The target is 2'-deoxynucleoside 5'-phosphate N-hydrolase 1.

Target sequence: MKMIYMNIYIAHSTEFDYKKELYDLIRQSGFNLEHKFILPHENSDEKFSSKEFFKNGCDLVIAEISYASTGMGIELGWANMFDIPIVCIYKKGSVLSRSLEEVCGEMIEYDNDIENVINKLLVNF

Starting nanobody (VHH), numbered sequentially along the chain: QVQLQESGGGLVQAGGSLRLSCAASGNLSNSLFTGWYRQAPGKEREFVASIFSQGRTEYADSVKGRFTISRDNAKNTVYLQMNSLKPEDTAVYYCAVVQLVNSRYAFFVRYWGQGTQVTVSS

This is the structural model for those sequences.
């Protein structure tokens, strides 16, 4: 689908190299010009208020859930309660909290190519 | 499953107004947006306007400032107010809902209504 611009929040644990594996990938992709991506730890000097953003402007959450995170879990609970659609992606072999099934509108396993799964998600808009 | 029914189309003179309605029924959980699209004879279906789950809206450049999308959550109905209509707005107008799908076959599903004809005479 063409011409649909979304405000997309990227939820994730800090227990992996998310700047390289998520942020750089997104910022260097063609999708960076087609959507507004909110990368909550991109500016280390700022505390991002995800709860307030979820109240007022978030269209979609994409959550990398391979690694446990209390902070991410709280954020996904908020997004779910505000009826924001949540797509959860995870590495093959990850041990996932079962409570995530209640907040993820979709759960997508990926092997080695996170770019491929994000591309498939965003091309369908 | 989601069912969509458009209404409000018709014949109108250039400069006139129409309001389209899209009534939705069924399971609307995990909807990303409801949108209006249009298809003129011999042309591809094109985006017109969308409203997201949180109420944010987007418009095609060709209709911005003239068309307004809105939603009545109590009635599960999305509206398209079309003002300052031009002959170029003549088309079948479709509403669509895009939802997340918990399925191994697809990430998203799009449901379409049957369409409503809008004809703008010069």
């Amino acid at each position: 689908m063409k011409m649909i611009y979304m405000n997309i929040y990227i939820a994730h644990s800090t227990e992996f190299d998310y700047k390289k594996e998520l942020y750089d990938l997104i910022r260097q992709s063609g999708f960076n010009l087609e959507h507004k991506f909110i990368l909550p730890h991109e500016n280390s000097d700022e505390k991002f208020s995800s709860k307030e953003f979820f109240k007022n402007g978030c269209d979609l959450v994409i959550a990398e859930i391979s690694y446990a995170s209390t902070g991410m879990g709280i954020e996904l609970g908020w997004a779910n309660m505000f009826d924001i659609p949540i797509v959860c992606i995870y590495k093959k072999g990850s041990v996932l909290s079962r409570s995530l099934e209640e907040v993820c509108g979709e759960m997508i396993e990926y092997d080695n190519d996170i770019e491929n799964v994000i591309n498939k998600l965003l091309v369908n808009f | 499953q989601v069912q969509l029914q458009e209404s409000g189309g018709g014949l109108v003179q250039a400069g006139g107004s129409l309001r389209l309605s899209c009534a939705a029924s069924g399971n609307l959980s995990n909807s990303l947006f409801t949108g209006w699209y249009r298809q003129a004879p011999g042309k591809e279906r094109e985006f017109v306007a969308s409203i997201f789950s949180q109420g944010r809206t987007e418009y095609a450049d060709s209709v911005k400032g003239r068309f307004t999308i809105s939603r009545d959550n109590a009635k599960n109905t999305v509206y398209l107010q079309m003002n300052s209509l031009k002959p170029e707005d003549t088309a079948v107008y479709y509403c669509a809902v895009v939802q997340l799908v918990n399925s191994r076959y697809a990430f998203f599903v799009r449901y379409w209504g049957q369409g409503t004809q809008v004809t703008v005479s010069s």

None of these binders has been made or assayed, so all structures and effects on binding are predictions.

Trial 1 swaps F33D in CDR1, and the predicted effect is strongly negative. Binder Phe33 rests against target Ile4, whereas with aspartate the nanobody cannot be reliably placed on the target. A short, charged side chain is probably a poor partner for this hydrophobic spot.

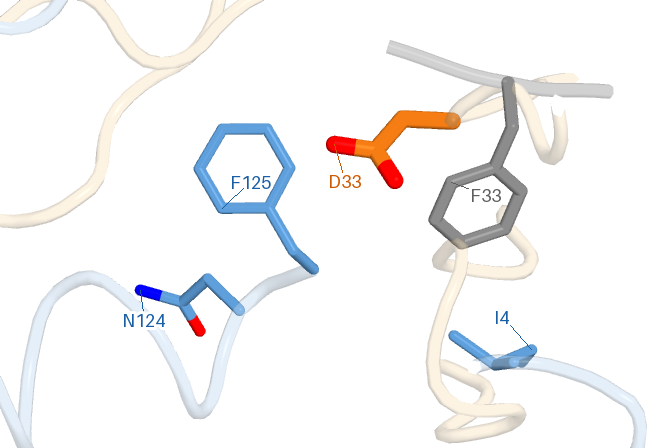
F33D near target Ile4, Asn124 and Phe125, with the old side chain gray, the new one orange and target residues blue. Throughout, dashed lines are the polar contacts of just the one model drawn; some don't hold up in repeat predictions, and the text doesn't count them.

Trial 2 combines F33W, S53N and S103L, with a negative predicted effect. Binder Trp33 reaches target Ile4 and Phe125, Asn53 in CDR2 hydrogen-bonds to the backbone of target Asp83, and Leu103 in CDR3 finds no lasting partner. Binder Arg110 loses its hydrogen bond to the backbone of target Asn124. The three swaps' contributions cannot be separated here.

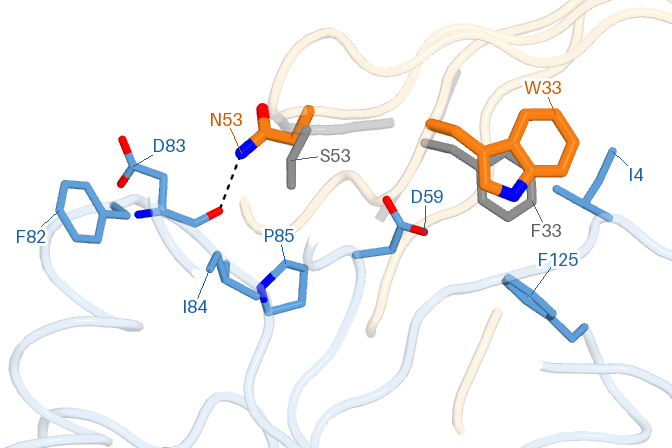
F33W and S53N with target Ile4, Asp83 and Phe125.

In trial 3, the CDR3 swap F107L has a roughly neutral predicted effect. Leucine keeps the phenylalanine's contacts with target Glu106, Ile108 and Leu121 but no longer reaches Lys120. The starting design remains the best design so far.

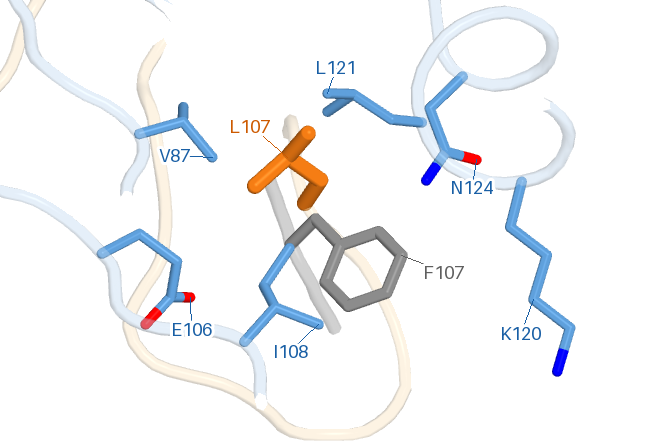
F107L with target Glu106, Ile108, Lys120 and Leu121.

For N102R in trial 4, the predicted effect is positive. Binder Asn102, in CDR3, only grazes target Gly105, while arginine hydrogen-bonds to the backbone of target Glu101, Cys104 and Gly105. Its length and its guanidinium donors plausibly let it reach carbonyl oxygens that asparagine cannot. The swap is carried forward.

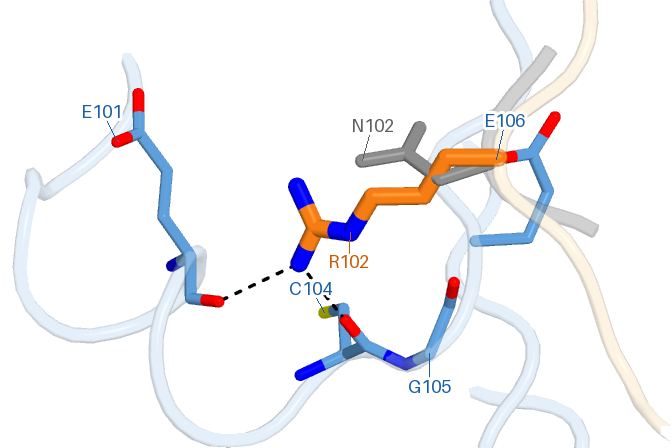
N102R with target Glu101, Cys104, Gly105 and Glu106.

Trial 5 tries F107Y, and the predicted effect is about neutral. Tyrosine preserves the ring's contacts with target Ile108, Lys120 and Leu121 and adds Glu106. Elsewhere, binder Gln54 changes backbone partners and binder Arg102 loses its bond to target Glu101. The hydroxyl seems tolerated, but the swap is not kept.

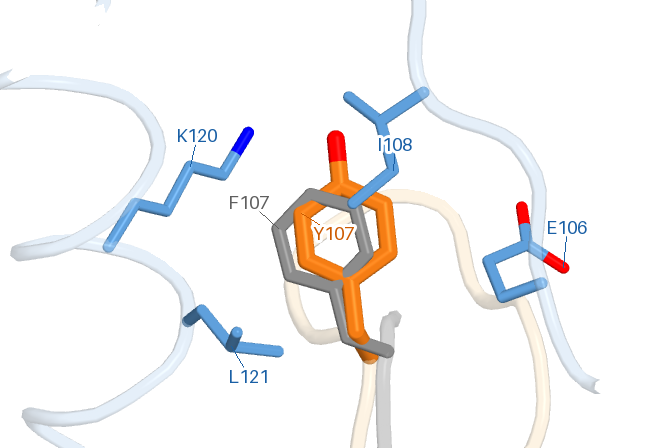
F107Y with target Glu106, Ile108, Lys120 and Leu121.

F33V, in trial 6, has a negative predicted effect. In the best design so far, binder Phe33 spans target Ile4 and Phe125, but valine touches only Ile4. The binder's framework residue Phe47 also loses contact with Ile4. Hydrophobicity alone appears insufficient here without the size and shape of the phenyl ring.

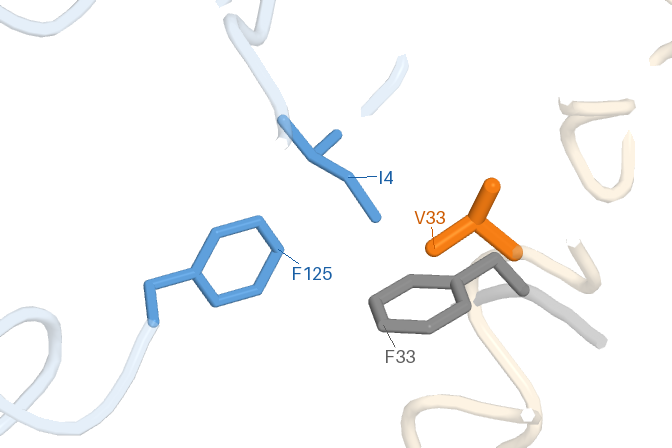
F33V with target Ile4 and Phe125.

With R102L in trial 7, the predicted effect is negative. Leucine lies against target Gly105 and Glu106, but its side chain cannot replace the arginine's hydrogen bonds to the target backbone. This supports the inference that polar contacts, more than bulk, make binder Arg102 useful.

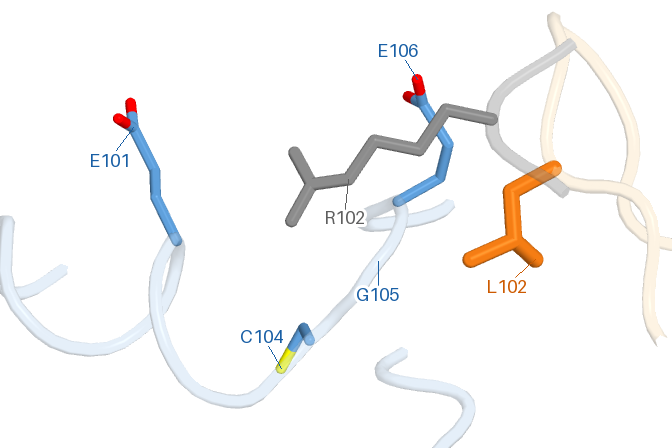
R102L with target Glu101, Cys104, Gly105 and Glu106.

Trial 8 makes the CDR1 swap S31I, whose predicted effect is positive. Serine and isoleucine both merely brush target Pro85, so the contacts do not explain the gain. Ile31 joins Arg102 in the best design so far.

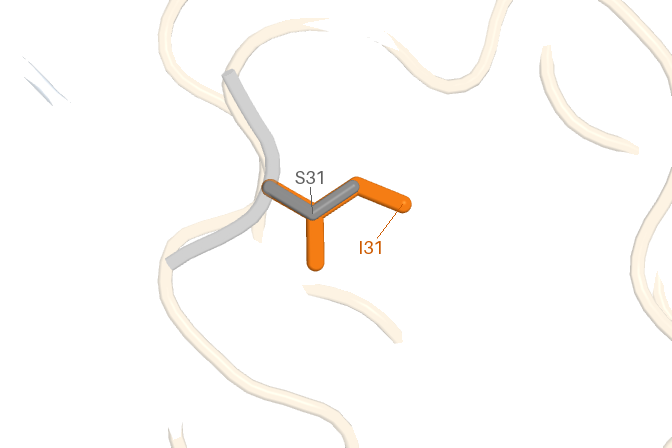
S31I, with no target residue close enough to be drawn.

In trial 9, F52N in CDR2 gives a negative predicted effect. Binder Phe52 covers target Ile4, Met6 and Asp59. Asparagine trades that packing for hydrogen bonds to target Asp59 and the Cys58 backbone, while binder Arg56 loses its bond to the backbone of target Tyr5. The new bonds apparently do not make up for the lost nonpolar surface.

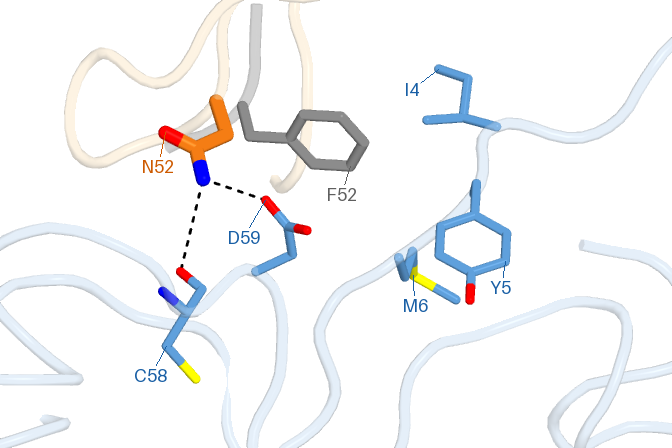
F52N with target Ile4, Met6, Cys58 and Asp59.

Trial 10 enlarges a CDR3 side chain with L100F, and the predicted effect is negative. The ring keeps target Val87 and Glu106 and gains Ile108, but gives up the leucine's contacts with Pro85 and Gly105. Binder Arg102 loses its bonds to target Cys104 and Gly105. The larger residue may shift the loop, at a cost that new hydrogen bonds to target Lys120 do not offset.

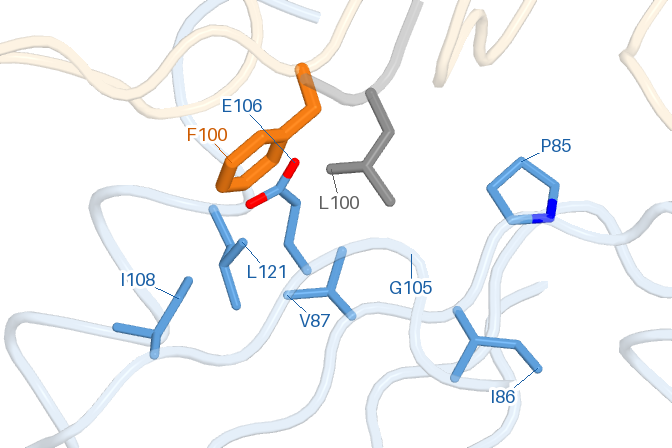
L100F with target Pro85, Val87, Gly105, Glu106 and Ile108.

L32M, S50T and S53D come together in trial 11, where the predicted effect is strongly negative. Beforehand, binder Leu32 sits among target Met6, Pro85 and Phe125, Ser50 lightly touches target Ile4, and Ser53 hydrogen-bonds to the backbone of target Asp83. Afterward, no dependable binding arrangement emerges. Aspartate would be a poor donor to that backbone and could repel Asp83, but no swap is tested alone.

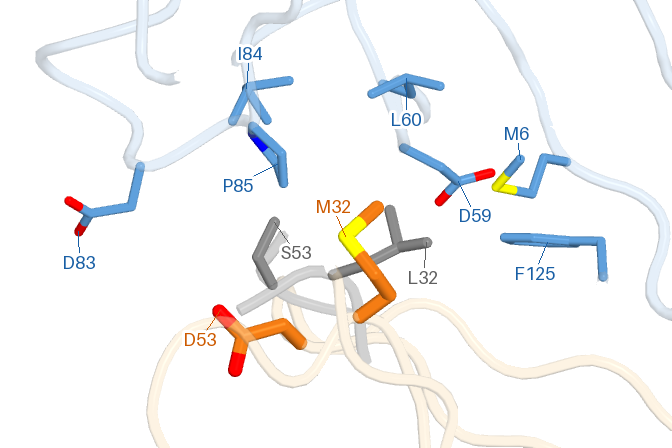
L32M and S53D with target Met6, Asp83, Pro85 and Phe125.

The swap in trial 12 is F52V, and its predicted effect is negative. Valine still meets target Met6 and Asp59 but falls short of Ile4, and binder Ser53 loses its bond to target Asp83. Both valine and asparagine forfeit the Ile4 contact, suggesting that this position benefits from a large side chain able to bridge the patch.

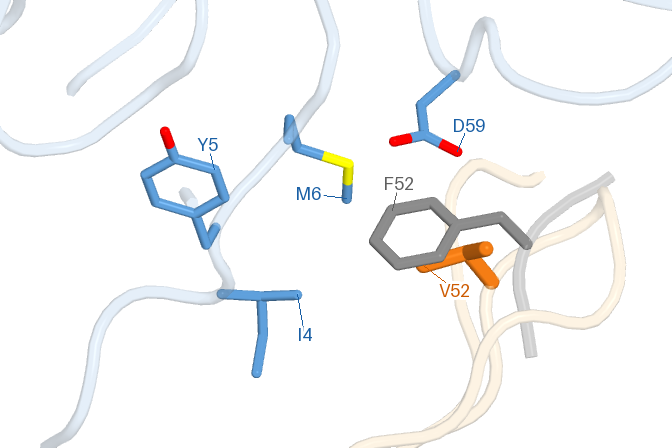
F52V with target Ile4, Met6 and Asp59.

Trial 13 repeats F107L, now alongside binder Ile31 and Arg102, and the predicted effect is negative. As in trial 3, leucine retains target Glu106, Ile108 and Leu121 and loses Lys120. An aromatic ring seems the safer choice, although the contacts do not show why the same loss matters more in this design.

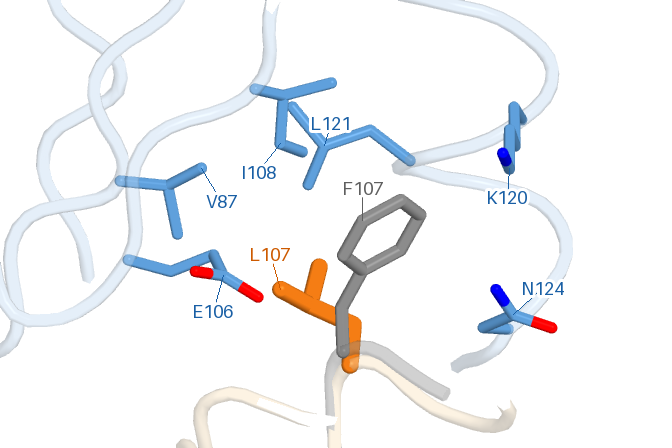
F107L with target Glu106, Ile108, Lys120 and Leu121.

For R56Q, F107L and R110L together in trial 14, the predicted effect is strongly negative, and the position of the nanobody becomes uncertain. Binder Arg56, in CDR2, had formed a salt bridge with target Asp59 and a hydrogen bond to the Tyr5 backbone, while Arg110 had only skimmed target Asn124 and Phe125. F107L alone costs less, so the arginine swaps probably add to the penalty. The lost salt bridge is a plausible cause, though it is not isolated.

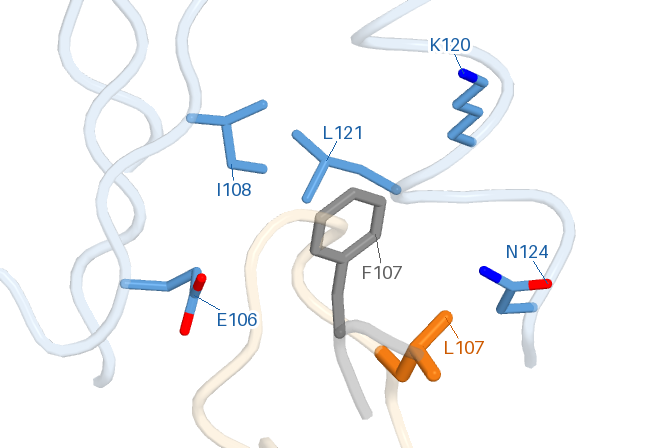
F107L with target Glu106, Ile108, Lys120, Leu121 and Asn124.

Trial 15 tests F33W by itself, with a strongly negative predicted effect. Tryptophan keeps target Ile4 but loses Phe125, and binder Arg102 loses its bond to target Gly105. The contacts account poorly for so large a drop. With aspartate, valine and tryptophan all faring worse, the site appears to fit phenylalanine closely.

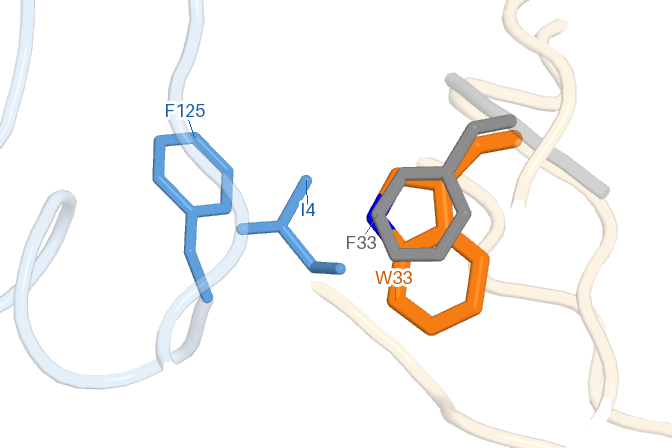
F33W with target Ile4 and Phe125.

In trial 16, the predicted effect of the CDR2 swap E58Q is positive. Binder Glu58 forms a salt bridge with target Lys2, while glutamine instead hydrogen-bonds to the backbone of target Met3 and Tyr5. The amide can donate hydrogen bonds as well as accept them, and removing a negative charge may also help near target Asp59. The swap is retained.

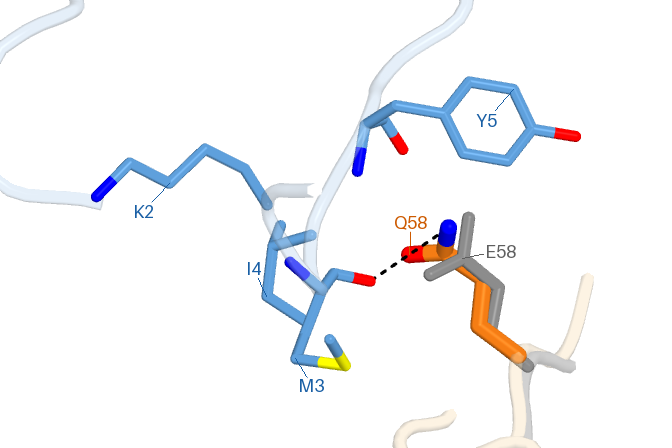
E58Q with target Lys2, Met3, Ile4 and Tyr5.

Y105D, the CDR3 swap in trial 17, is essentially neutral in its predicted effect. Neither tyrosine nor aspartate makes persistent contact with the target, which may be why so large a chemical change is tolerated. Binder Gln54 rearranges its hydrogen bonds and binder Phe108 picks up target Leu60, but the best design so far stands.

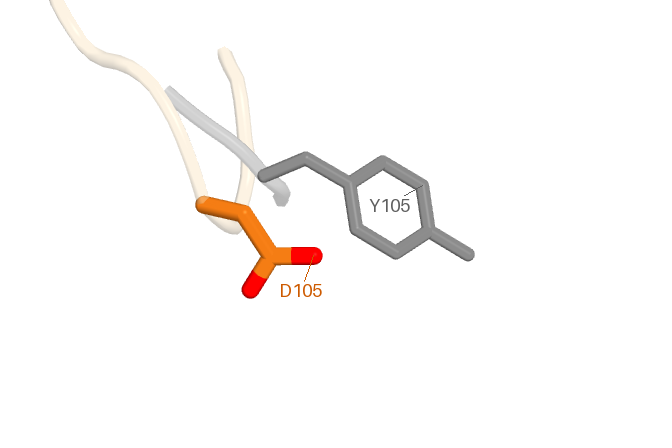
Y105D, with no target residue near enough to be drawn.

Trial 18 joins Y105D, F107Y and V109T in CDR3, and the predicted effect is positive. Binder Asp105 comes marginally into contact with target Lys120, Tyr107 adds target Glu106 to the ring's partners, and Thr109, like the valine before it, stays clear of the target. Binder Arg102 exchanges its bonds to target Cys104 and Gly105 for a salt bridge with Glu106 and a bond to the Met107 backbone. Y105D and F107Y were each neutral alone and V109T has no separate test, so the gain can be assigned only to the set, which is kept.

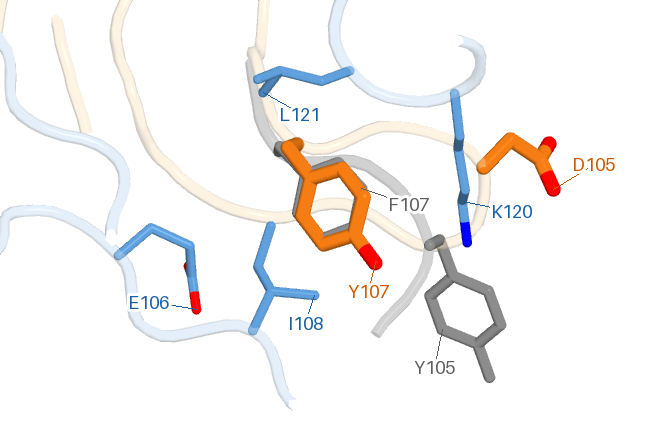
F107Y and Y105D with target Glu106, Ile108, Lys120 and Leu121.

The best design overall carries S31I, E58Q, N102R, Y105D, F107Y and V109T. Its predicted effect relative to the start is strongly positive, and its interface is modelled with confidence.

Final sequence: QVQLQESGGGLVQAGGSLRLSCAASGNLSNILFTGWYRQAPGKEREFVASIFSQGRTQYADSVKGRFTISRDNAKNTVYLQMNSLKPEDTAVYYCAVVQLVRSRDAYFTRYWGQGTQVTVSS

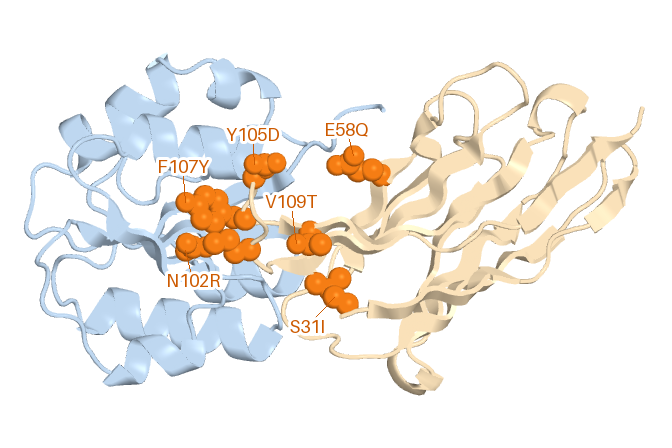
The whole final complex, with the target pale blue, the binder pale orange and side chains that differ from the start as orange spheres.

For this target, the predictions favor well-fitted hydrophobic side chains supported by hydrogen bonds to the target backbone. Binder Phe33 and Phe52 cover the patch formed by target Ile4, Met6 and Phe125, with binder Leu32 and Phe108 extending the contact to target Leu60, Pro85 and Leu121. Leucine is preferred to phenylalanine at binder position 100, against target Val87, and an aromatic ring is favored at binder position 107, against target Ile108, Lys120 and Leu121.

Among polar residues, the predictions favor arginine at binder position 102, where it can reach target Glu106 and the nearby backbone, and glutamine over glutamate at binder position 58, beside target Tyr5. Binder Arg56, paired with target Asp59, and Ser53, bonded to target Asp83, look worth keeping, although they were changed only in combinations. Isoleucine at binder position 31 is favored for no evident structural reason. The swaps to avoid are those that shrink, enlarge or charge binder Phe33, put a small or polar residue in place of Phe52, add bulk at Leu100, or take away the hydrogen-bond donors of Arg102.